# Mutating a minibinder against a Proteus cupin

The starting design was a 70-residue minibinder that laid two helices and a C-terminal tail against its target, a cupin domain-containing protein from Proteus.

Starting binder: QELTPRELALSNQLKAIARGYQRQMREINYYAGYMSPAERRRRIRRAQRRFRRAYRRFLRRNGLSPAYYR

Target, possibly one domain of the full protein: MNNKIKKEINMSFFLDKEIEIEKVELGITRKILSRSKNMMVVKVFFDKDIEGKKHTHPHEQMVYILSGRFEYYIENESRILNKGDSVYIASGKYHYCKSLSEGVLLDIFTPSREDFIY

Here is the predicted structure of the unmutated complex.
């Protein structure tokens, strides 16, 4: 039994300084923040000049830029995003981004990305 | 940039998984006033399980690992 996973699903408060950073790829780390079975918030940290892998998933996703500058690609479209900008990514669309500076963004998923946990 | 045929096929399979889940969630929301909170939670959990199983099957069928699919 994994008490950490079960406890976090039933929790209301997720304190940033108690959450461990996980490596995702070279130059990309994350903290899986608050979540339920139906939604998840993830904070993602990019070094400067990092290109994330193009990917797709059935989850709907929103992105919110906390700091830094990103070029965000969704299929055949791209936009430069700065602090305060946000993105909606519909299910199944291929997407990725490039960090143009050190930066931090939030990824919000529905339903929860249980594949990140288990 | 255009999707390759493989990329398009994968995208369409994922959209189908999402549409199935979204349909179930719309039904739950439409009938929410006619069911108990416990019934609503049970139906939501069932929809989430179906979604999860379909996505895991999709990953296996296409040789994709959950650890690398972000």
């Amino acid at each position: 039994m994994n008490n950490k996973i079960k406890k976090e699903i039933n929790m209301s408060f997720f304190l940033d300084k108690e959450i461990e950073i996980e490596k995702v790829e070279l130059g990309i780390t994350r903290k899986i923040l608050s979540r339920s079975k139906n939604m998840m918030v993830v904070k993602v940290f990019f070094d400067k000049d990092i290109e994330g892998k193009k990917h797709t998933h059935p989850h709907e996703q929103m992105v919110y830029i906390l700091s830094g500058r990103f070029e965000y690609y969704i299929e055949n479209e791209s936009r430069i995003l700065n602090k305060g900008d946000s993105v909606y990514i519909a299910s199944g669309k291929y997407h990725y981004c490039k960090s143009l500076s050190e930066g931090v963004l939030l990824d919000i998923f529905t339903p929860s990305r249980e594949d990140f946990i288990y | 940039q255009e999707l390759t045929p493989r990329e398009l096929a994968l995208s369409n399979q994922l959209k189908a998984i999402a549409r199935g889940y979204q349909r179930q969630m719309r039904e739950i929301n439409y009938y929410a006033g006619y069911m108990s909170p416990a019934e609503r939670r049970r139906r939501i959990r069932r929809a989430q399980r179906r979604f999860r199983r379909a996505y895991r099957r999709f990953l296996r069928r296409n040789g994709l690992s959950p650890a690398y699919y972000r």

The binder's helices met over the target's loop around P58. From helix 1, L14 and I17 packed on that proline, E7 made a salt bridge with target K54, and S11 and Y21 hydrogen-bonded to target G92 and N38, respectively. Helix 2 set F51 and Y55 against target P58 and H59, while the tail reached target H55, H57 and R113.

All structures and binding effects here came from computation, not measurement. Each round mutated the best design so far, the incumbent, and was judged against it.

## Round 1: Y69R

Y69, in the binder's tail, packed on target H57 and made a backbone hydrogen bond to target R113. I'd call Y69R neutral for predicted binding. The arginine only grazed target R113, D115 and F116, but binder Y68 picked up packing on target T56, which may have compensated. The incumbent kept its tyrosine.

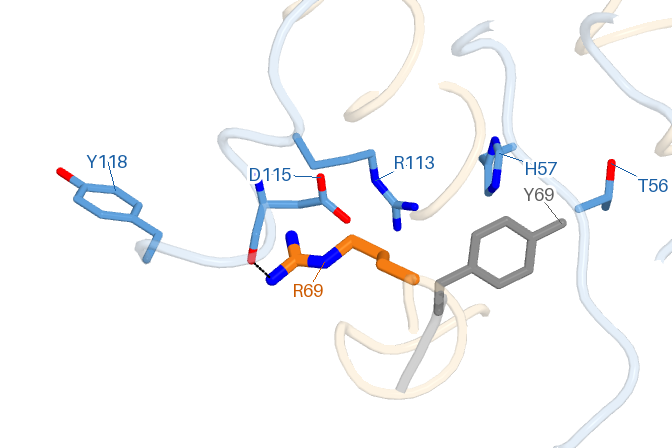
Y69R near target H57, R113 and D115, with the old side chain gray, the new one orange and target residues blue. Here and below, any dashes link polar atoms that lie close in one sampled model; only those that persist from model to model count as bonds in the text.

## Round 2: A18N

A18, on helix 1, barely reached target P58 and S91. When it came to A18N, predicted binding got better, and the mutation was kept. The asparagine hydrogen-bonded to the backbone of P58 and packed on S91, while binder L14 gained a backbone hydrogen bond to S91. The amide probably supplied both the reach and the polar group that alanine lacked.

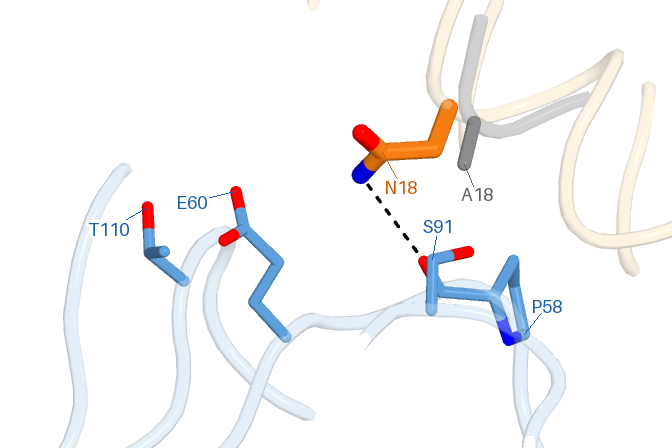
A18N with target P58, E60 and S91.

## Round 3: R70G

The binder's last residue, R70, made a backbone hydrogen bond to target H55. The R70G substitution enhanced predicted affinity and joined the incumbent. The glycine backbone bonded to target H55, H57, Q61 and H95, and binder Y69 gained packing on target F46 and G52. Shedding a bulky side chain likely let the chain end settle among these polar groups, repositioning the tyrosine too.

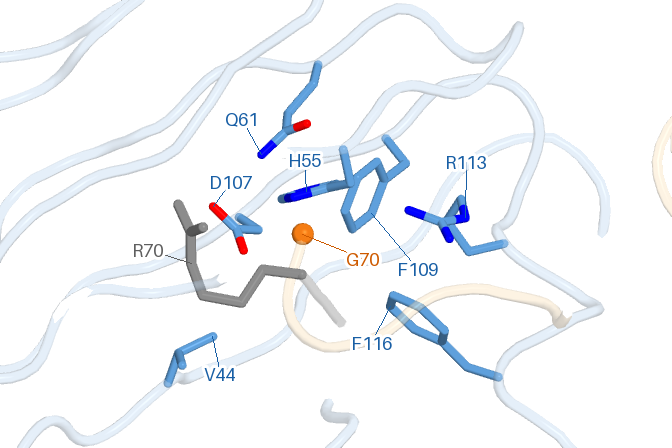
R70G with target H55, Q61 and D107.

## Round 4: Q1D

Q1, at the binder's N-terminus, brushed target E75. The Q1D variant was expected to bind about as well as the incumbent and was set aside. The aspartate brushed target N76 instead, apparently too loosely to matter. At the far end, binder Y69 gained packing on target E25.

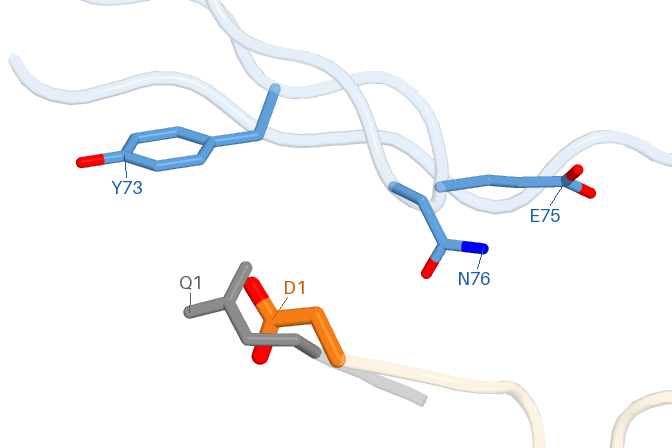
Q1D near target E75 and N76.

## Round 5: R52F and Y68L

R52, on helix 2, packed and formed a salt bridge with target E114, but also sat near the like-charged target K37. Tail residue Y68 made a backbone hydrogen bond to target R30. I'd call this pair a winner for predicted binding, and both were carried forward.

F52 packed on target E114 and D115. L68 kept the backbone bond and added packing on target V24, while binder Y69 gained target E25. Relief from charge repulsion may have outweighed the lost salt bridge, or leucine may have suited the nonpolar valine. Neither mutation was tested alone.

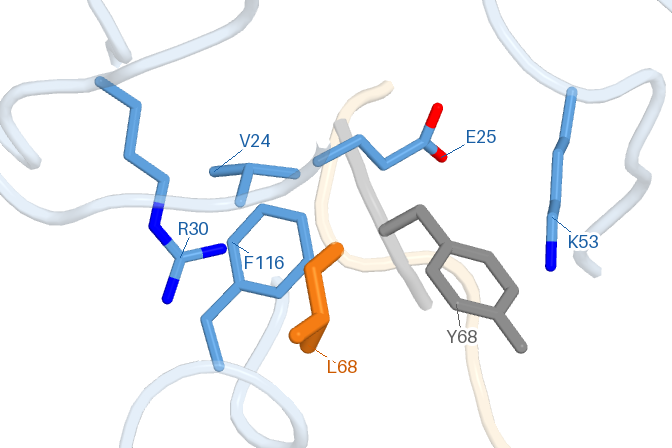
Y68L with target V24, E25 and R30.

## Round 6: L8R and K15Q

On helix 1, L8 had no steady target contact, and K15 packed on target G92. With L8R and K15Q, predicted binding stayed about where it was, so neither was adopted. R8 also found no partner, and Q15 only skimmed target S91 and G92. Binder L3 gained packing on target E75 while binder L14 lost its bond to S91, perhaps an even trade.

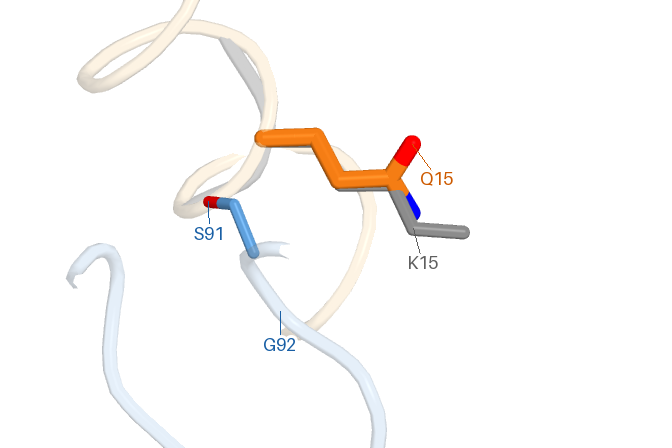
K15Q beside target S91 and G92.

## Round 7: Y55R and L68Y

Y55, on helix 2, packed on target P58, H59 and D115. Binder L68 packed on target V24 and bonded through its backbone to target R30. Together, these substitutions sharply reduced predicted affinity and were dropped.

R55 still touched P58 and H59 and formed a salt bridge with D115, but lay near the positive target R113. Y68 kept the backbone bond and traded V24 for target H55. Binder Y69 lost target E25, while binder F52 gained target P111. I suspect losing an aromatic ring and adding charge repulsion at 55 hurt, since earlier incumbents had carried Y68, but this round could not separate the two.

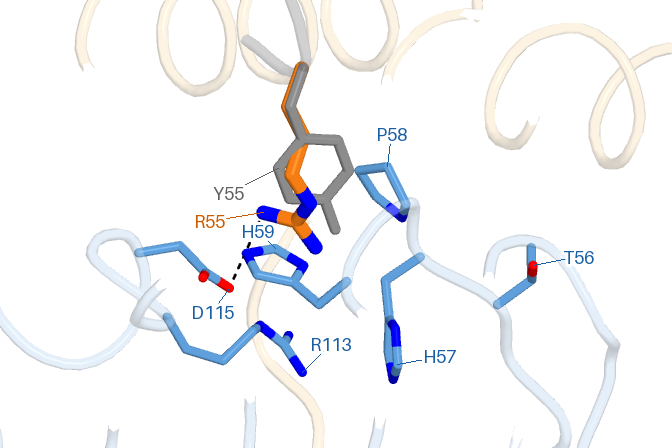
Y55R with target P58, H59, R113 and D115.

## Round 8: Q48A and R50D

On helix 2, Q48 packed on target K37, and R50 had no lasting target contact. The double variant was predicted to be better able to bind, and it became the incumbent.

A48 still packed on K37, and D50 made no steady contact. Elsewhere, binder L14 and G70 lost their backbone bonds to target S91 and H57, respectively, and binder K15 eased off target G92. The contacts did not explain the gain, and neither mutation could be credited alone.

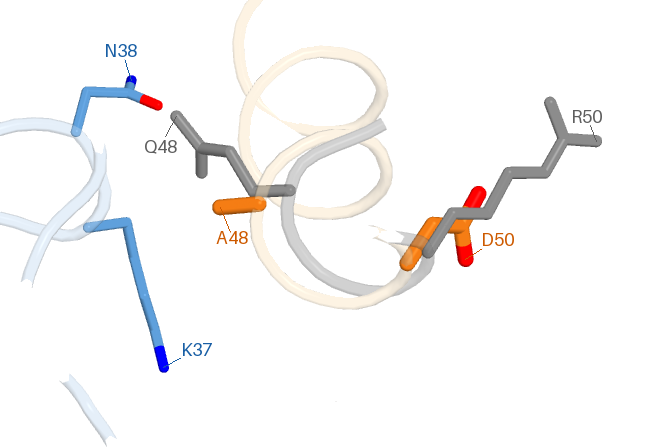
Q48A and R50D, with target K37 and N38.

## Round 9: Q1D

In this incumbent, binder Q1 lightly touched target E75 and N76. I'd call Q1D neutral for computed binding here too, and it was not kept. The aspartate made the same faint contacts, so its charge probably counted for little.

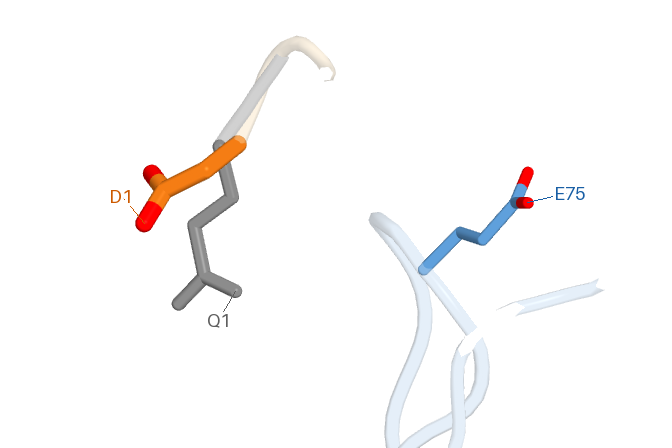
Q1D near target E75.

## Round 10: Q1D and I44V

Binder Q1 grazed target E75 and N76, and I44, on helix 2, grazed target N38. When the two were mutated together, predicted binding held about steady, as did the incumbent. D1 had no steady contact, V44 still grazed N38, and binder Y69 lost its packing on target E25. Both mutated sites seemed peripheral.

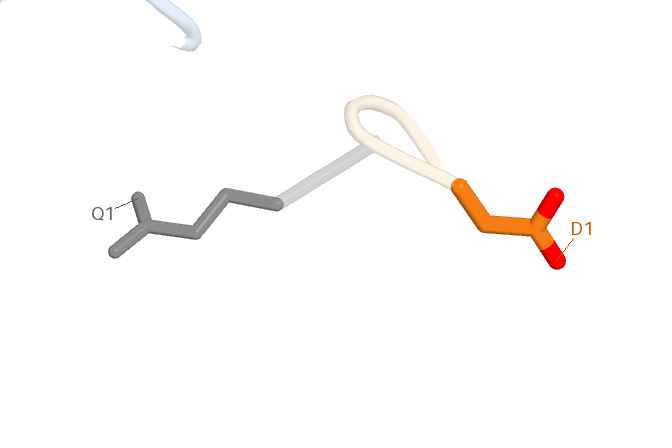
Q1D with the old binder overlaid on the new pose and no target residue close enough to draw.

## Round 11: K15Q

Binder K15 now only skimmed target S91 and G92. The K15Q substitution was neutral with respect to predicted affinity and was passed over. Glutamine skimmed the same residues, suggesting that the lysine's charge did little there.

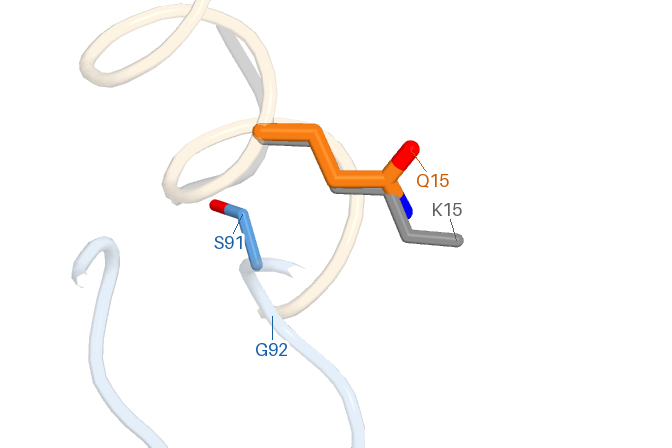
K15Q with target S91 and G92.

## Round 12: K15Q and E27R

Binder K15 lay at the edge of target S91 and G92, while E27, also on helix 1, had no regular partner on the target. This variant was expected to be about as able to bind, so the incumbent stood. Q15 stayed marginal and R27 engaged nothing, likely explaining why a charge reversal went unnoticed.

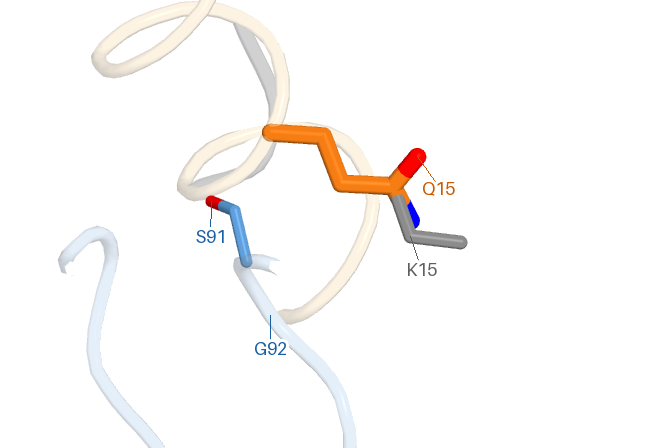
K15Q next to target S91 and G92.

## Round 13: K15Q and R45A

Binder K15 brushed target S91 and G92, and R45, on helix 2, brushed target K37. I'd call the pair a wash for predicted binding, and neither was retained. Q15 kept its light touch, while A45 lost contact. Any repulsion between the arginine and K37 was presumably too weak to matter.

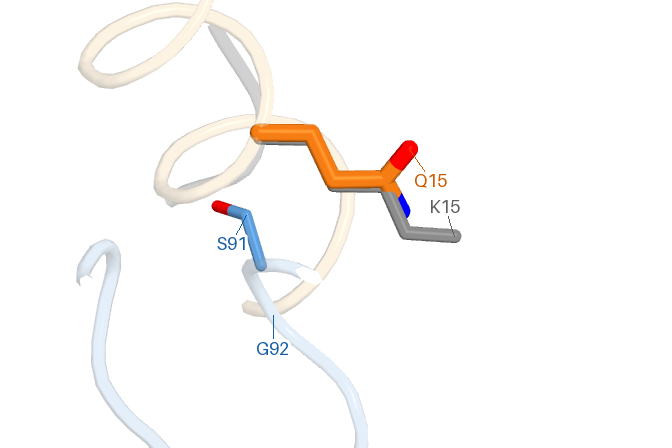
K15Q alongside target S91 and G92.

## Round 14: Q1D and K15Q

Binder Q1 sat loosely by target E75 and N76, and binder K15 by target S91 and G92. With both mutated, modelled binding hardly moved, and the incumbent remained. D1 grazed only N76 and Q15 grazed the same loop as before, consistent with two dispensable contacts.

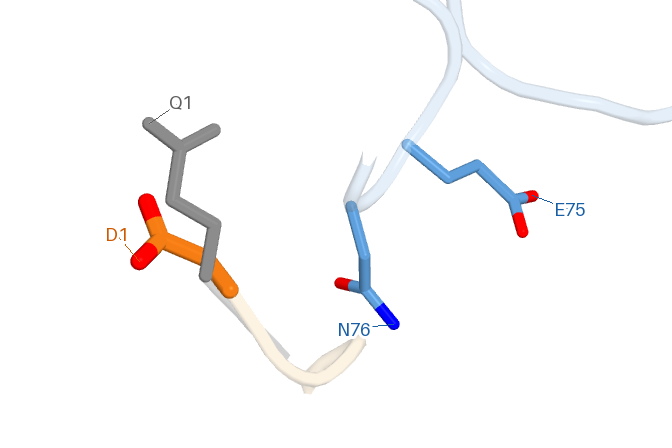
Q1D beside target E75 and N76.

## Round 15: F51W

F51, on helix 2, packed on target P58, H59 and P111. The F51W substitution greatly reduced predicted affinity and was rejected. The variant could not be placed on the target with confidence, so its contacts were unknown. My guess is that the larger indole overfilled a site that fitted a phenyl ring.

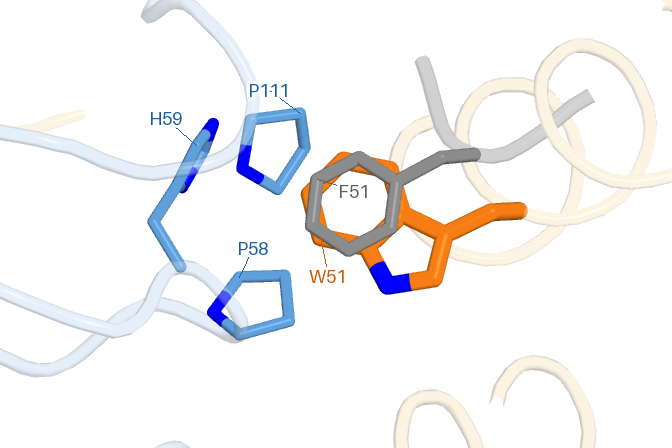
F51W with target P58, H59 and P111.

## Round 16: L14K and N18S

On helix 1, L14 packed on target T56, H57 and P58, while N18 bonded to the P58 backbone and packed on target S91. The double variant was predicted to be far less able to bind and was discarded.

K14 kept the leucine's neighbors, but S18 lost the hydrogen bond and barely reached P58 and S91. Binder E7 also lost its salt bridge with target K54. Serine was probably too short, as alanine had been, and lysine may have put charge where nonpolar packing was favored. Either could have contributed.

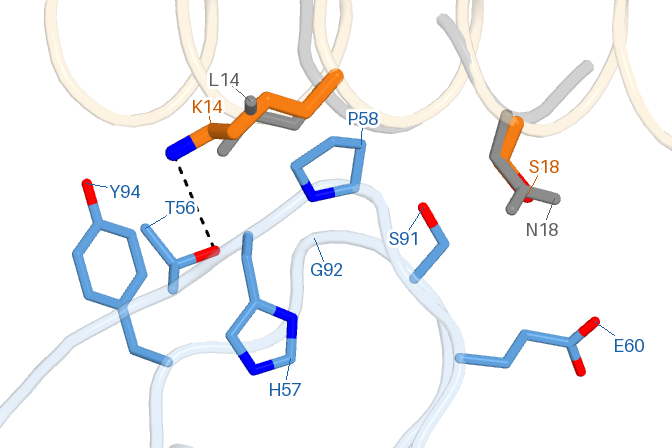
L14K and N18S with target T56, H57, P58 and S91.

## Round 17: I44V and P66A

Binder I44 just reached target N38, and tail residue P66 packed on target D115. I'd call this combination neutral for predicted binding, and it was left behind. V44 and A66 kept those respective contacts, so the smaller side chains apparently sufficed.

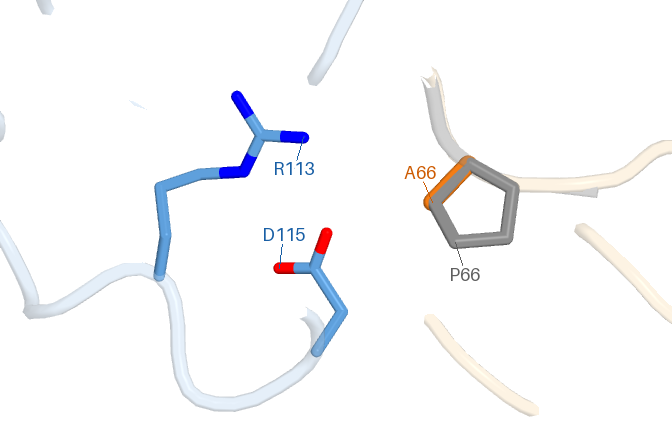
P66A with target R113 and D115.

## Round 18: I44V

Binder I44 had only its glancing contact with target N38. As for I44V alone, predicted binding stayed about level, and isoleucine was retained. Valine grazed N38 too, so the missing carbon seemed unimportant.

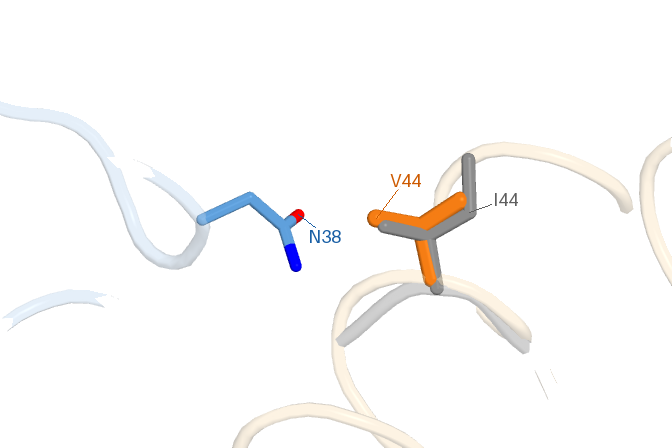
I44V near target N38.

## Round 19: P66A

Binder P66 rested against target D115. The P66A substitution left predicted affinity essentially unchanged and was not adopted. Alanine packed on D115 as well, suggesting the tail did not need proline's rigidity.

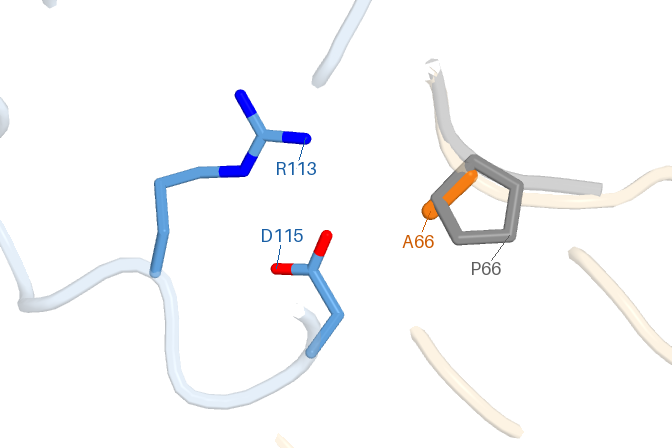
P66A beside target R113 and D115.

## The final design

The best design was the round 8 incumbent, carrying A18N, Q48A, R50D, R52F, Y68L and R70G. It was predicted to bind far better than the start, with a confidently modelled interface.

Final binder: QELTPRELALSNQLKAINRGYQRQMREINYYAGYMSPAERRRRIRRAARDFFRAYRRFLRRNGLSPALYG

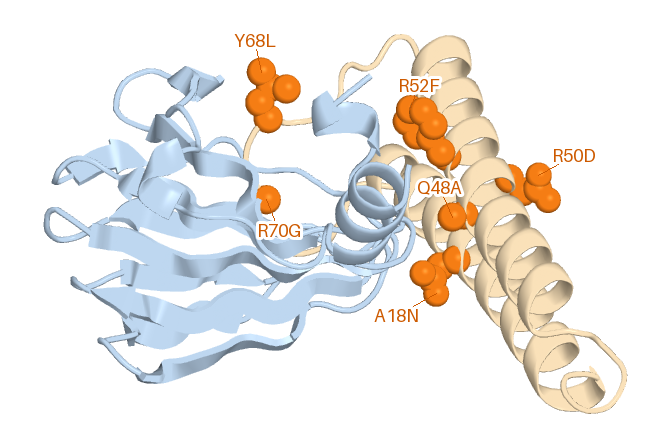
The final complex, with the target pale blue, the binder pale orange and side chains that differ from the start as orange spheres.

## What this target wants

The predictions favored nonpolar and aromatic packing around target P58, from binder L14, I17, F51 and Y55, with N18 long enough to bond to the proline's backbone. Binder E7, S11 and Y21 added polar contacts, though none was mutated.

They also favored glycine at the binder's C-terminus, its backbone bonding to target H55, Q61, H95 and D107. Beside it, binder Y69 packed broadly, including on target I28, F46 and H55. Binder F52 with L68, and A48 with D50, were supported only as pairs. Binder positions 1, 8, 15, 27, 44, 45 and 66 tolerated the substitutions tried.

The predictions argued against tryptophan at binder position 51, and against the pairs Y55R with L68Y and L14K with N18S. I'd infer that extra bulk or positive charge around target P58 is best avoided, even when it offers a new salt bridge.